User: The target is a CRISPR-associated protein from Spirochaetales.

Target sequence: MPRTFCLLNHVLTQKQLAELGEKFNSIEVVYPEKNLAELWAQIPPEKSNEEVVGSVVSWLKGESAPGDLFIIQGEFGSTFTLVDFALKNGLVPLYATTRRVAKESRSGETVRREYVFEHVCFKKYQYFE

Starting binder: SKIEERERKVEELARSIAAKAGTKEEALQILAKEKDPVLAFFAARELLEELKRKLGDDEEPTWDERVEFFREFLKIAGGEPYRAALRQ

In silico complex, binder last:
């Protein structure tokens, strides 16, 4: 069954893991090594994206297979290039969507209302057709 | 579980095709005729390994071998198995 390669700045929540298992038949999640995760998180705006893109491609080529899922969000240029790579090589590039949700809490007689963002679902990157 | 049941069906299909087929090309033609496109999609991932095992090749497929095999499958079957599997 497919594995999930997760290129985000954080680990997936239990709700996100449940969706991958139920909708995508994927229960194993692979995270990048610390060096790659740091490189992805801090792409210098004045430098070419070649190094980070090449490192991510090497990671995927070394560990993934066609049909595996690839969750990716980050710097727009590198994201576009890597999504294109994934689609051309049989990977399934995904992104997470969220919804603003009101949460109430109580402190004595005071009711406080806060807005948080909660995971809704994963969506596929796709070409316009 | 539902995932375990699907895994067993995928493995059974891949082994069955590998046992019947004399060539990679024949295996892909048989797989492309599978009526369940989700099953076909996941079985394509296992089939290359089963074919290599049948020929006594103990090495795991390389990235290029996996991508080439999968592209050849989709060329024969069209994109529908891929799209159907992702709609689940």
């Amino acid at each position: 069954m497919p594995r999930t390669f997760c290129l985000l700045n954080h680990v997936l929540t239990q709700k996100q893991l449940a969706e991958l298992g139920e909708k995508f038949n994927s229960i194993e999640v692979v995270y990048p090594e610390k060096n790659l995760a740091e490189l992805w998180a801090q792409i210098p705006p004045e430098k070419s994206n070649e190094e980070v893109v090449g490192s991510v491609v090497s990671w995927l080529k070394g560990e993934s297979a066609p049909g595996d899922l690839f969750i990716i969000q980050g710097e727009f240029g590198s994201t576009f290039t890597l999504v294109d790579f994934a689609l051309k090589n049989g990977l399934v590039p995904l992104y997470a969507t969220t919804r603003r949700v009101a949460k109430e809490s109580r402190s004595g007689e005071t009711v406080r209302r806060e807005y948080v963002f909660e995971h809704v679902c994963f969506k596929k990157y796709q070409y316009f057709e | 579980s539902k995932i375990e049941e699907r895994e067993r069906k995928v493995e059974e299909l891949a082994r069955s095709i590998a046992a019947k087929a004399g060539t990679k090309e024949e295996a892909l033609q048989i797989l492309a005729k599978e009526k369940d496109p989700v099953l076909a999609f996941f079985a394509a991932r296992e089939l290359l390994e089963e074919l290599k095992r049948k020929l006594g090749d103990d090495e795991e497929p390389t990235w290029d071998e996996r991508v080439e095999f999968f592209r050849e499958f989709l060329k024969i079957a069209g994109g529908e198995p891929y799209r159907a599997a992702l709609r689940q």

All structures and binding effects here are computed predictions, not measurements. Does the binder bind the target better with p.Phe42Tyr?

Advisor: Yes, it is predicted to bind better. In binder helix 3, Phe42 rests against target Met1, Pro2 and Asn25. Tyrosine keeps these contacts and adds a hydrogen bond to Asn25, so a ring with a polar tip seems to suit this patch. Binder Arg45 also gains a hydrogen bond to the target Met1 backbone. This mutant becomes the best design so far.

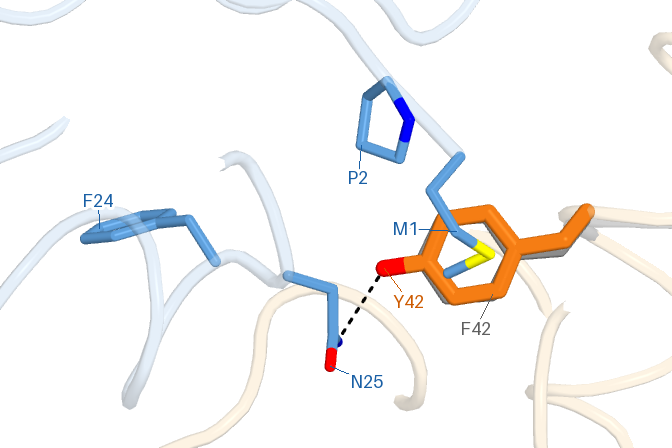
p.Phe42Tyr beside target Met1, Pro2, Phe24 and Asn25, with the old side chain gray, the new one orange and target residues blue. Throughout, dashed lines are the polar contacts of just the one model drawn; the text goes by what most predictions agree on, which may be fewer bonds.

User: Were the binder to carry p.Glu7Leu as well, how would it fare?

Advisor: Likely far worse than the best design so far. Both side chains touch target Met1 from helix 1, but binder Arg45 loses its bond to that residue's backbone, among other shifts. The position may prefer glutamate's charge to a purely hydrophobic group.

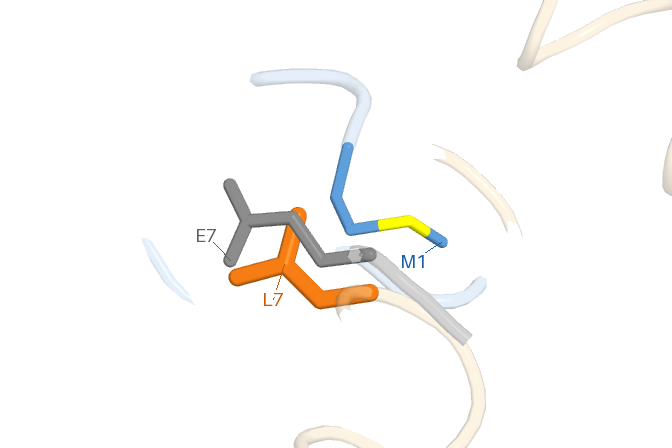
p.Glu7Leu beside target Met1.

User: Does p.Arg45Tyr confer improved recognition of the target?

Advisor: No, predicted recognition worsens sharply. Arg45, in binder helix 3, forms a salt bridge with target Asp68, touches Pro2 and hydrogen-bonds to the Met1 backbone. Tyrosine cannot supply that positive charge, a plausible cause, though the mutant cannot be placed reliably on the target.

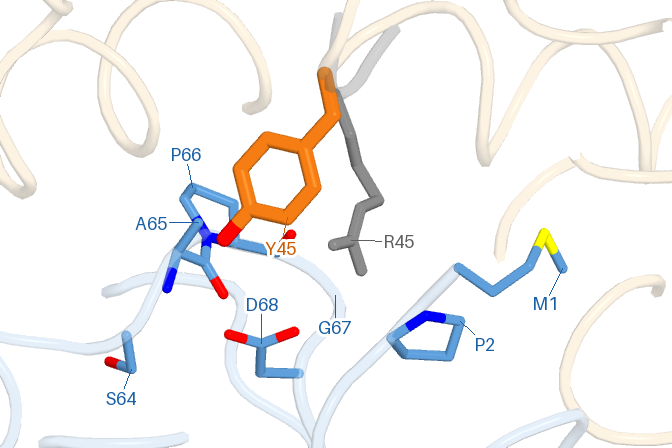
p.Arg45Tyr laid onto the earlier design's pose, near target Met1, Pro2, Pro66 and Asp68.

User: Does p.Arg45Lys strengthen binding?

Advisor: No, computed binding gets much weaker. Lysine keeps the charge, yet this mutant's placement is also uncertain. Charge alone therefore seems insufficient, and arginine's reach and broad guanidinium group may be what lets it engage target Asp68 and Met1 together.

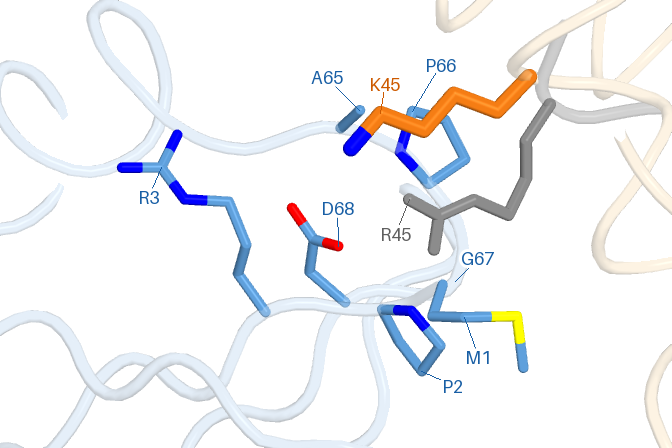
p.Arg45Lys near target Met1, Pro2, Arg3 and Asp68.

User: True or false: with p.Arg71Tyr, the binder no longer binds as well as the best design so far.

Advisor: True, it is predicted to bind less well. Arg71, in binder helix 4, hydrogen-bonds to the backbone of target Lys88. Tyrosine bonds instead to the target's Leu87 and Gly90 backbones and lies against Lys88, Asn89 and Gly90. These richer contacts do not explain the decline.

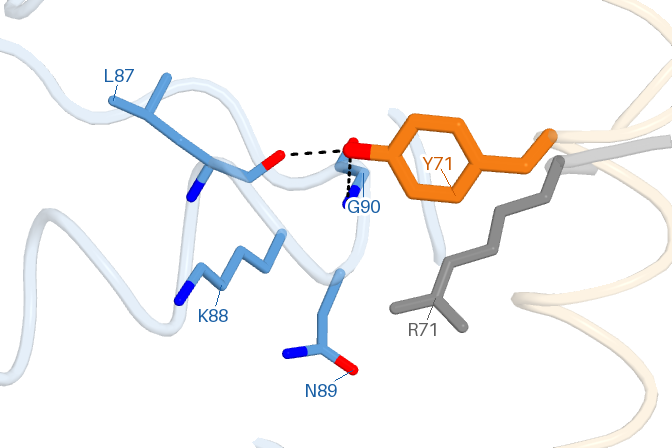
p.Arg71Tyr beside target Leu87, Lys88, Asn89 and Gly90.

User: Does p.Arg45Ser compromise recognition of the target?

Advisor: Yes, predicted recognition is severely compromised. No dependable bound arrangement emerges, but serine is presumably too short, as well as uncharged, to replace arginine's links to target Asp68 and Met1.

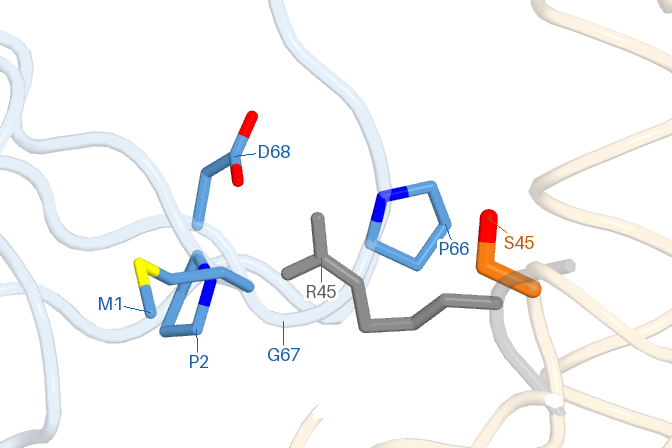
p.Arg45Ser near target Met1, Pro2 and Asp68.

User: Does the binder bind better with p.Phe41Asn?

Advisor: No, it is expected to bind far worse. Phe41, in binder helix 3, covers target Gly67, whereas asparagine makes no lasting contact. Glycine leaves its backbone accessible, and a broad ring probably fits over it better than a small amide.

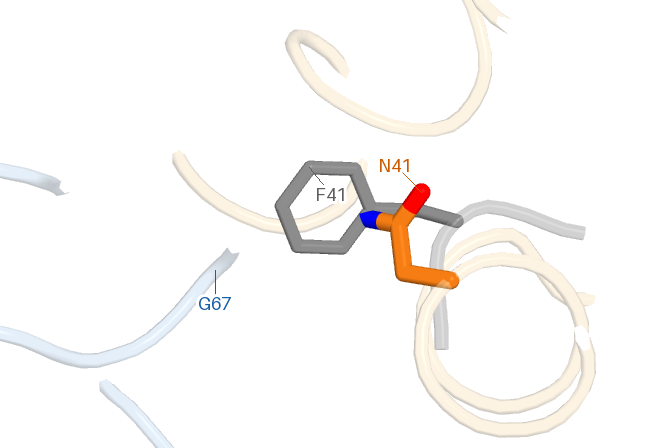
p.Phe41Asn near target Gly67.

User: How would a binder carrying p.Ile3Arg fare?

Advisor: Likely worse than the best design so far. In helix 1, isoleucine touches target Gly21, while arginine reaches target Ile27 instead. Binder Arg45 also loses its contacts with target Met1 and Pro2, so the longer, charged side chain may unsettle the fit despite new hydrogen bonds elsewhere.

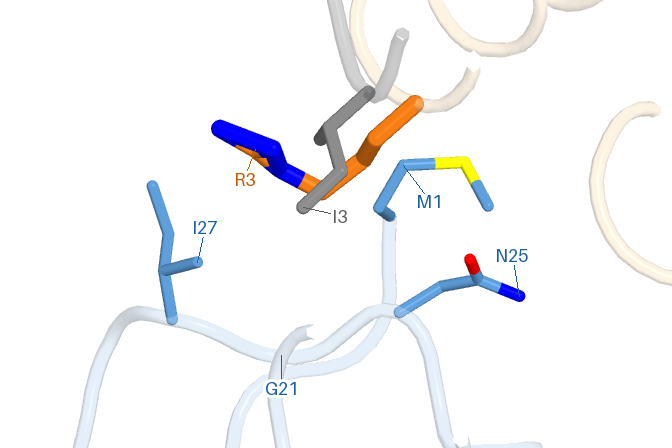
p.Ile3Arg among target Met1, Gly21, Asn25 and Ile27.

User: Does p.Glu7Met improve recognition?

Advisor: No, modelled recognition worsens. Methionine still meets target Met1, but binder Arg6 loses touch with that residue, as does binder Arg45 with target Pro2. As with leucine, a hydrophobic side chain appears a poor substitute for glutamate here.

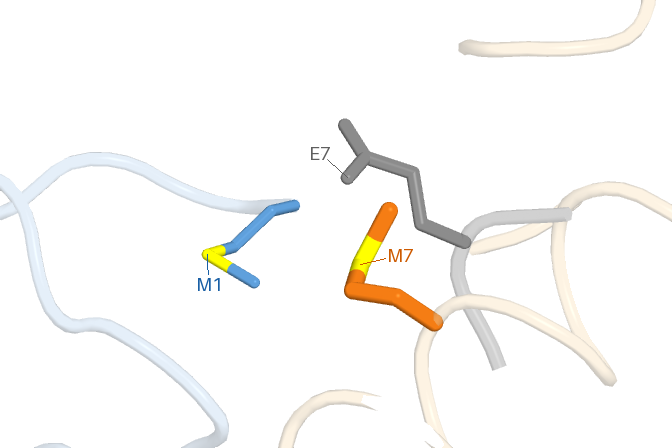
p.Glu7Met beside target Met1.

User: Does p.Val10Phe strengthen binding?

Advisor: No, predicted binding gets weaker. Val10, in binder helix 1, only grazes target Met1. Phenylalanine makes fuller contact, but binder Arg6 and Tyr42 lose theirs with Met1, and Tyr42 loses its hydrogen bond to target Asn25. The ring may be crowding out its neighbours.

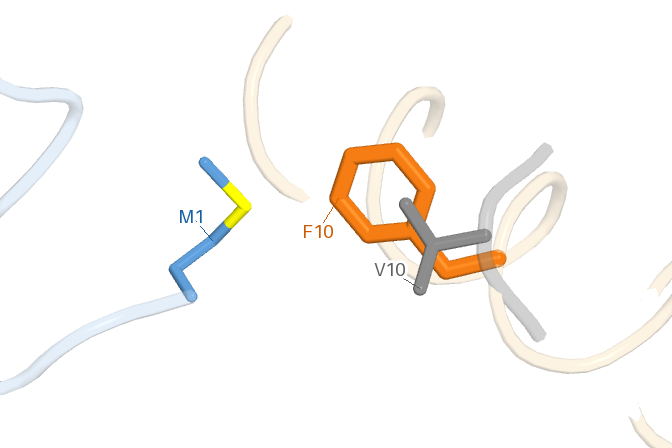
p.Val10Phe beside target Met1.

User: True or false: with p.Phe41Ser, binding falls short of the best design so far.

Advisor: True, it is predicted to bind much less well. Serine gives up the ring's contact with target Gly67 and finds no stable replacement. Together with the asparagine mutant, this suggests that small polar side chains leave a useful surface uncovered.

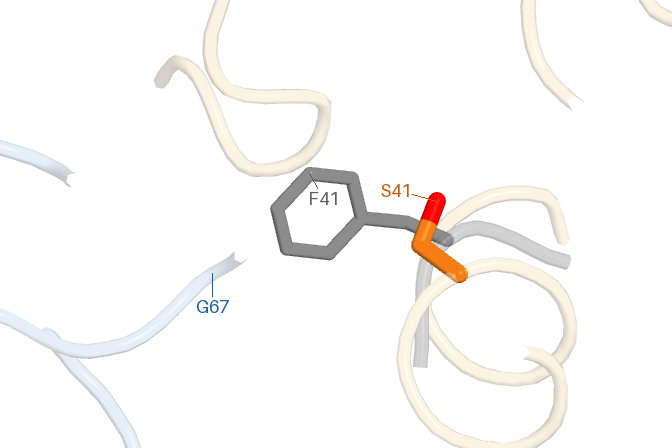
p.Phe41Ser near target Gly67.

User: Does p.Tyr42Arg compromise recognition?

Advisor: Yes, computed recognition suffers. Arginine only brushes target Phe24 and Asn25, giving up tyrosine's packing against target Met1 and Pro2 and its hydrogen bond to Asn25. That partly nonpolar patch seems to favor an aromatic ring over a flexible, charged chain.

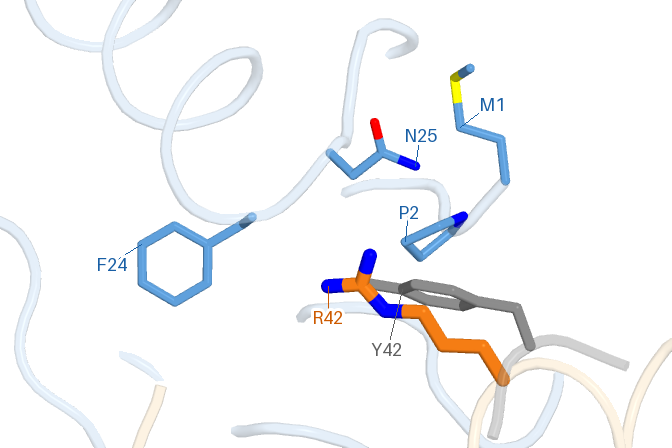
p.Tyr42Arg near target Met1, Pro2, Phe24 and Asn25.

User: Does the binder bind better with p.Arg6Lys?

Advisor: Yes, it is predicted to bind better. From helix 1, lysine touches target Met1 and Asn25 and hydrogen-bonds to Asn25, just as arginine does. Binder Ile3 gains contact with target Ile27, but the local contacts offer no clear explanation. The best design so far now carries p.Arg6Lys/p.Phe42Tyr.

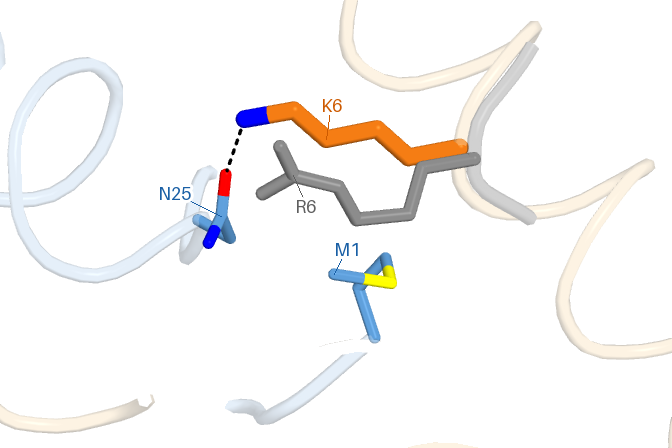
p.Arg6Lys beside target Met1 and Asn25.

User: Were that design to carry p.Ala85Val, how would it fare?

Advisor: Likely far better. In helix 5, alanine skims target Lys23, and valine just as lightly meets target Val92. Larger differences appear elsewhere: binder Phe41 gains target Pro66, and binder Tyr42 leaves target Asn25 to lie against Gly67 and hydrogen-bond to its backbone. The extra bulk may help indirectly, by reseating the binder. The change joins the best design so far.

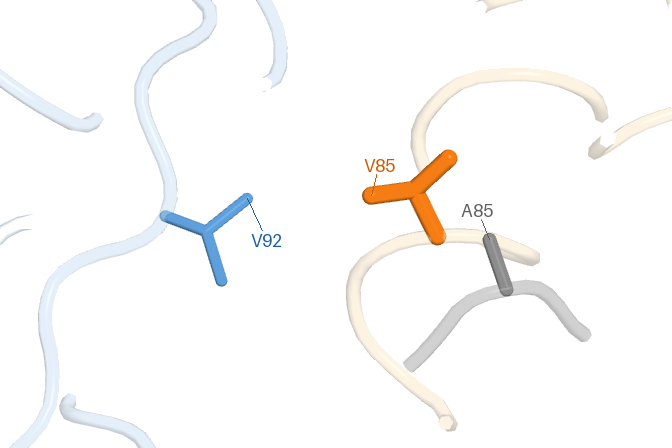
p.Ala85Val beside target Val92.

User: Does p.Tyr82Pro confer improved recognition?

Advisor: No, predicted recognition worsens greatly. Tyr82, in binder helix 5, rests on target Gly90 and hydrogen-bonds to the Leu91 backbone, while proline holds no consistent contact. Proline may also distort the helix, and binder Tyr42 shifts from target Gly67 back to Asn25.

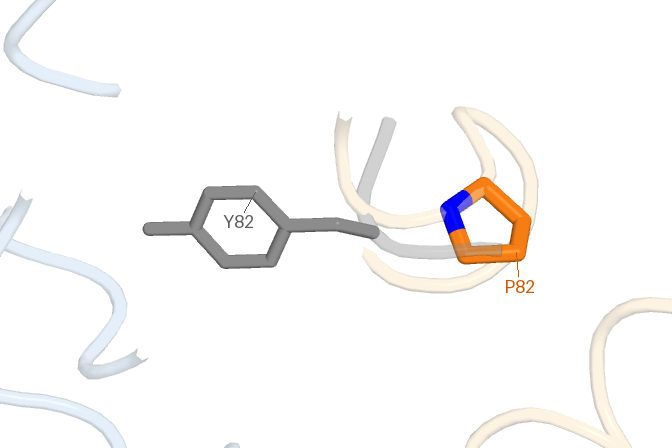
p.Tyr82Pro with the old binder laid onto the new pose and no target residue close enough to be drawn.

User: Does p.Arg45Ser strengthen binding now that the binder has Lys6 and Val85?

Advisor: No, computed binding gets weaker. The salt bridge to target Asp68 disappears, and serine makes no persistent contact. The penalty is smaller than before, perhaps because the rest of this interface compensates better.

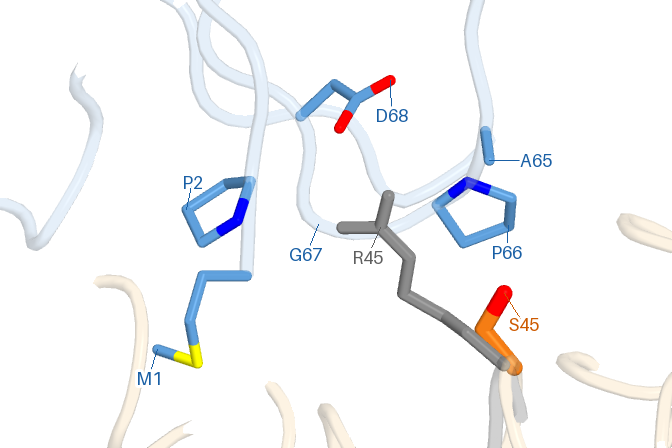
p.Arg45Ser near target Met1, Pro2, Ala65 and Asp68.

User: True or false: with p.Lys6Asn, the binder no longer binds as well.

Advisor: False, it is expected to bind about as well. Asparagine loses lysine's packing against target Met1 and Asn25 but retains the hydrogen bond to Asn25, suggesting that positive charge is dispensable here. The best design so far keeps Lys6.

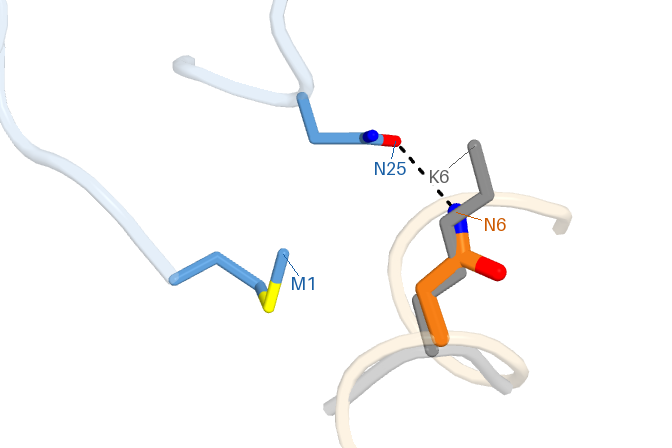
p.Lys6Asn beside target Met1 and Asn25.

User: Does p.Tyr82Gln compromise recognition?

Advisor: Yes, modelled recognition declines. Glutamine hydrogen-bonds to the backbone of target Leu87 instead of Leu91 and no longer covers Gly90. It costs less than proline, but a polar tip alone apparently cannot replace tyrosine's ring and reach.

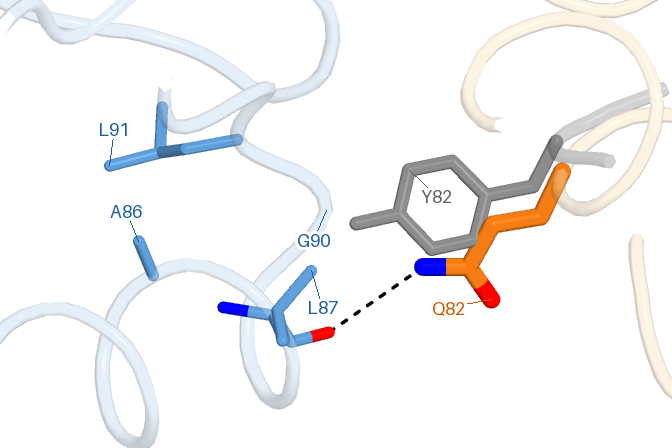
p.Tyr82Gln among target Ala86, Leu87, Gly90 and Leu91.

User: Does the binder bind better with p.Leu86Ile?

Advisor: No, it is predicted to bind far worse. Leu86, in binder helix 5, nestles against target Val92, and its backbone hydrogen-bonds to target Lys124. Isoleucine scarcely reaches either. The two are similarly hydrophobic, so branching closer to the backbone probably spoils the fit.

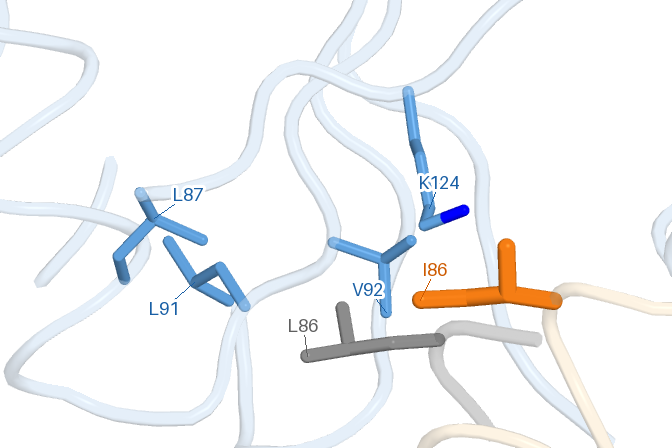
p.Leu86Ile near target Leu87, Leu91, Val92 and Lys124.

User: Which design is best overall?

Advisor: The mutant with p.Arg6Lys/p.Phe42Tyr/p.Ala85Val, which is predicted to bind far better than the starting binder and has a confidently modelled interface.

Its sequence: SKIEEKERKVEELARSIAAKAGTKEEALQILAKEKDPVLAFYAARELLEELKRKLGDDEEPTWDERVEFFREFLKIAGGEPYRAVLRQ

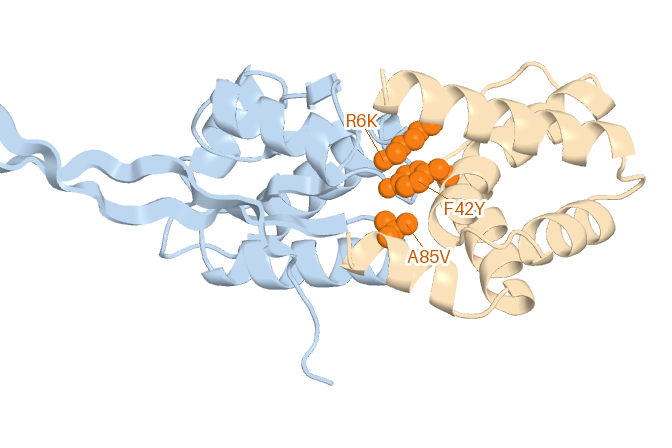
The whole final complex, with the target pale blue, the binder pale orange and the side chains of p.Arg6Lys/p.Phe42Tyr/p.Ala85Val as orange spheres.

User: What does this target want from a binder?

Advisor: In binder helix 3, the predictions favor Arg45 paired with target Asp68, the Phe41 ring over target Pro66 and Gly67, and Tyr42 combining packing on target Met1 and Pro2 with a hydrogen bond. In helix 5, they favor Tyr82 reaching the target Leu91 backbone, valine over alanine at 85, and leucine's shape at 86 against target Val92.

Helix 1 does best with Ile3, Glu7, a compact Val10, and lysine or asparagine at 6 to bond with target Asn25. In helix 4, arginine is preferred to tyrosine at 71. Binder Trp63 fills a largely hydrophobic patch around target Leu60, Phe85 and Leu91, and binder Phe70 meets target Pro66, though no mutant tests either.

The predictions argue against replacing the binder's Arg45, even with lysine, trading its rings at 41, 42 or 82 for nonaromatic residues, making position 7 hydrophobic, or putting a bulky ring at 10.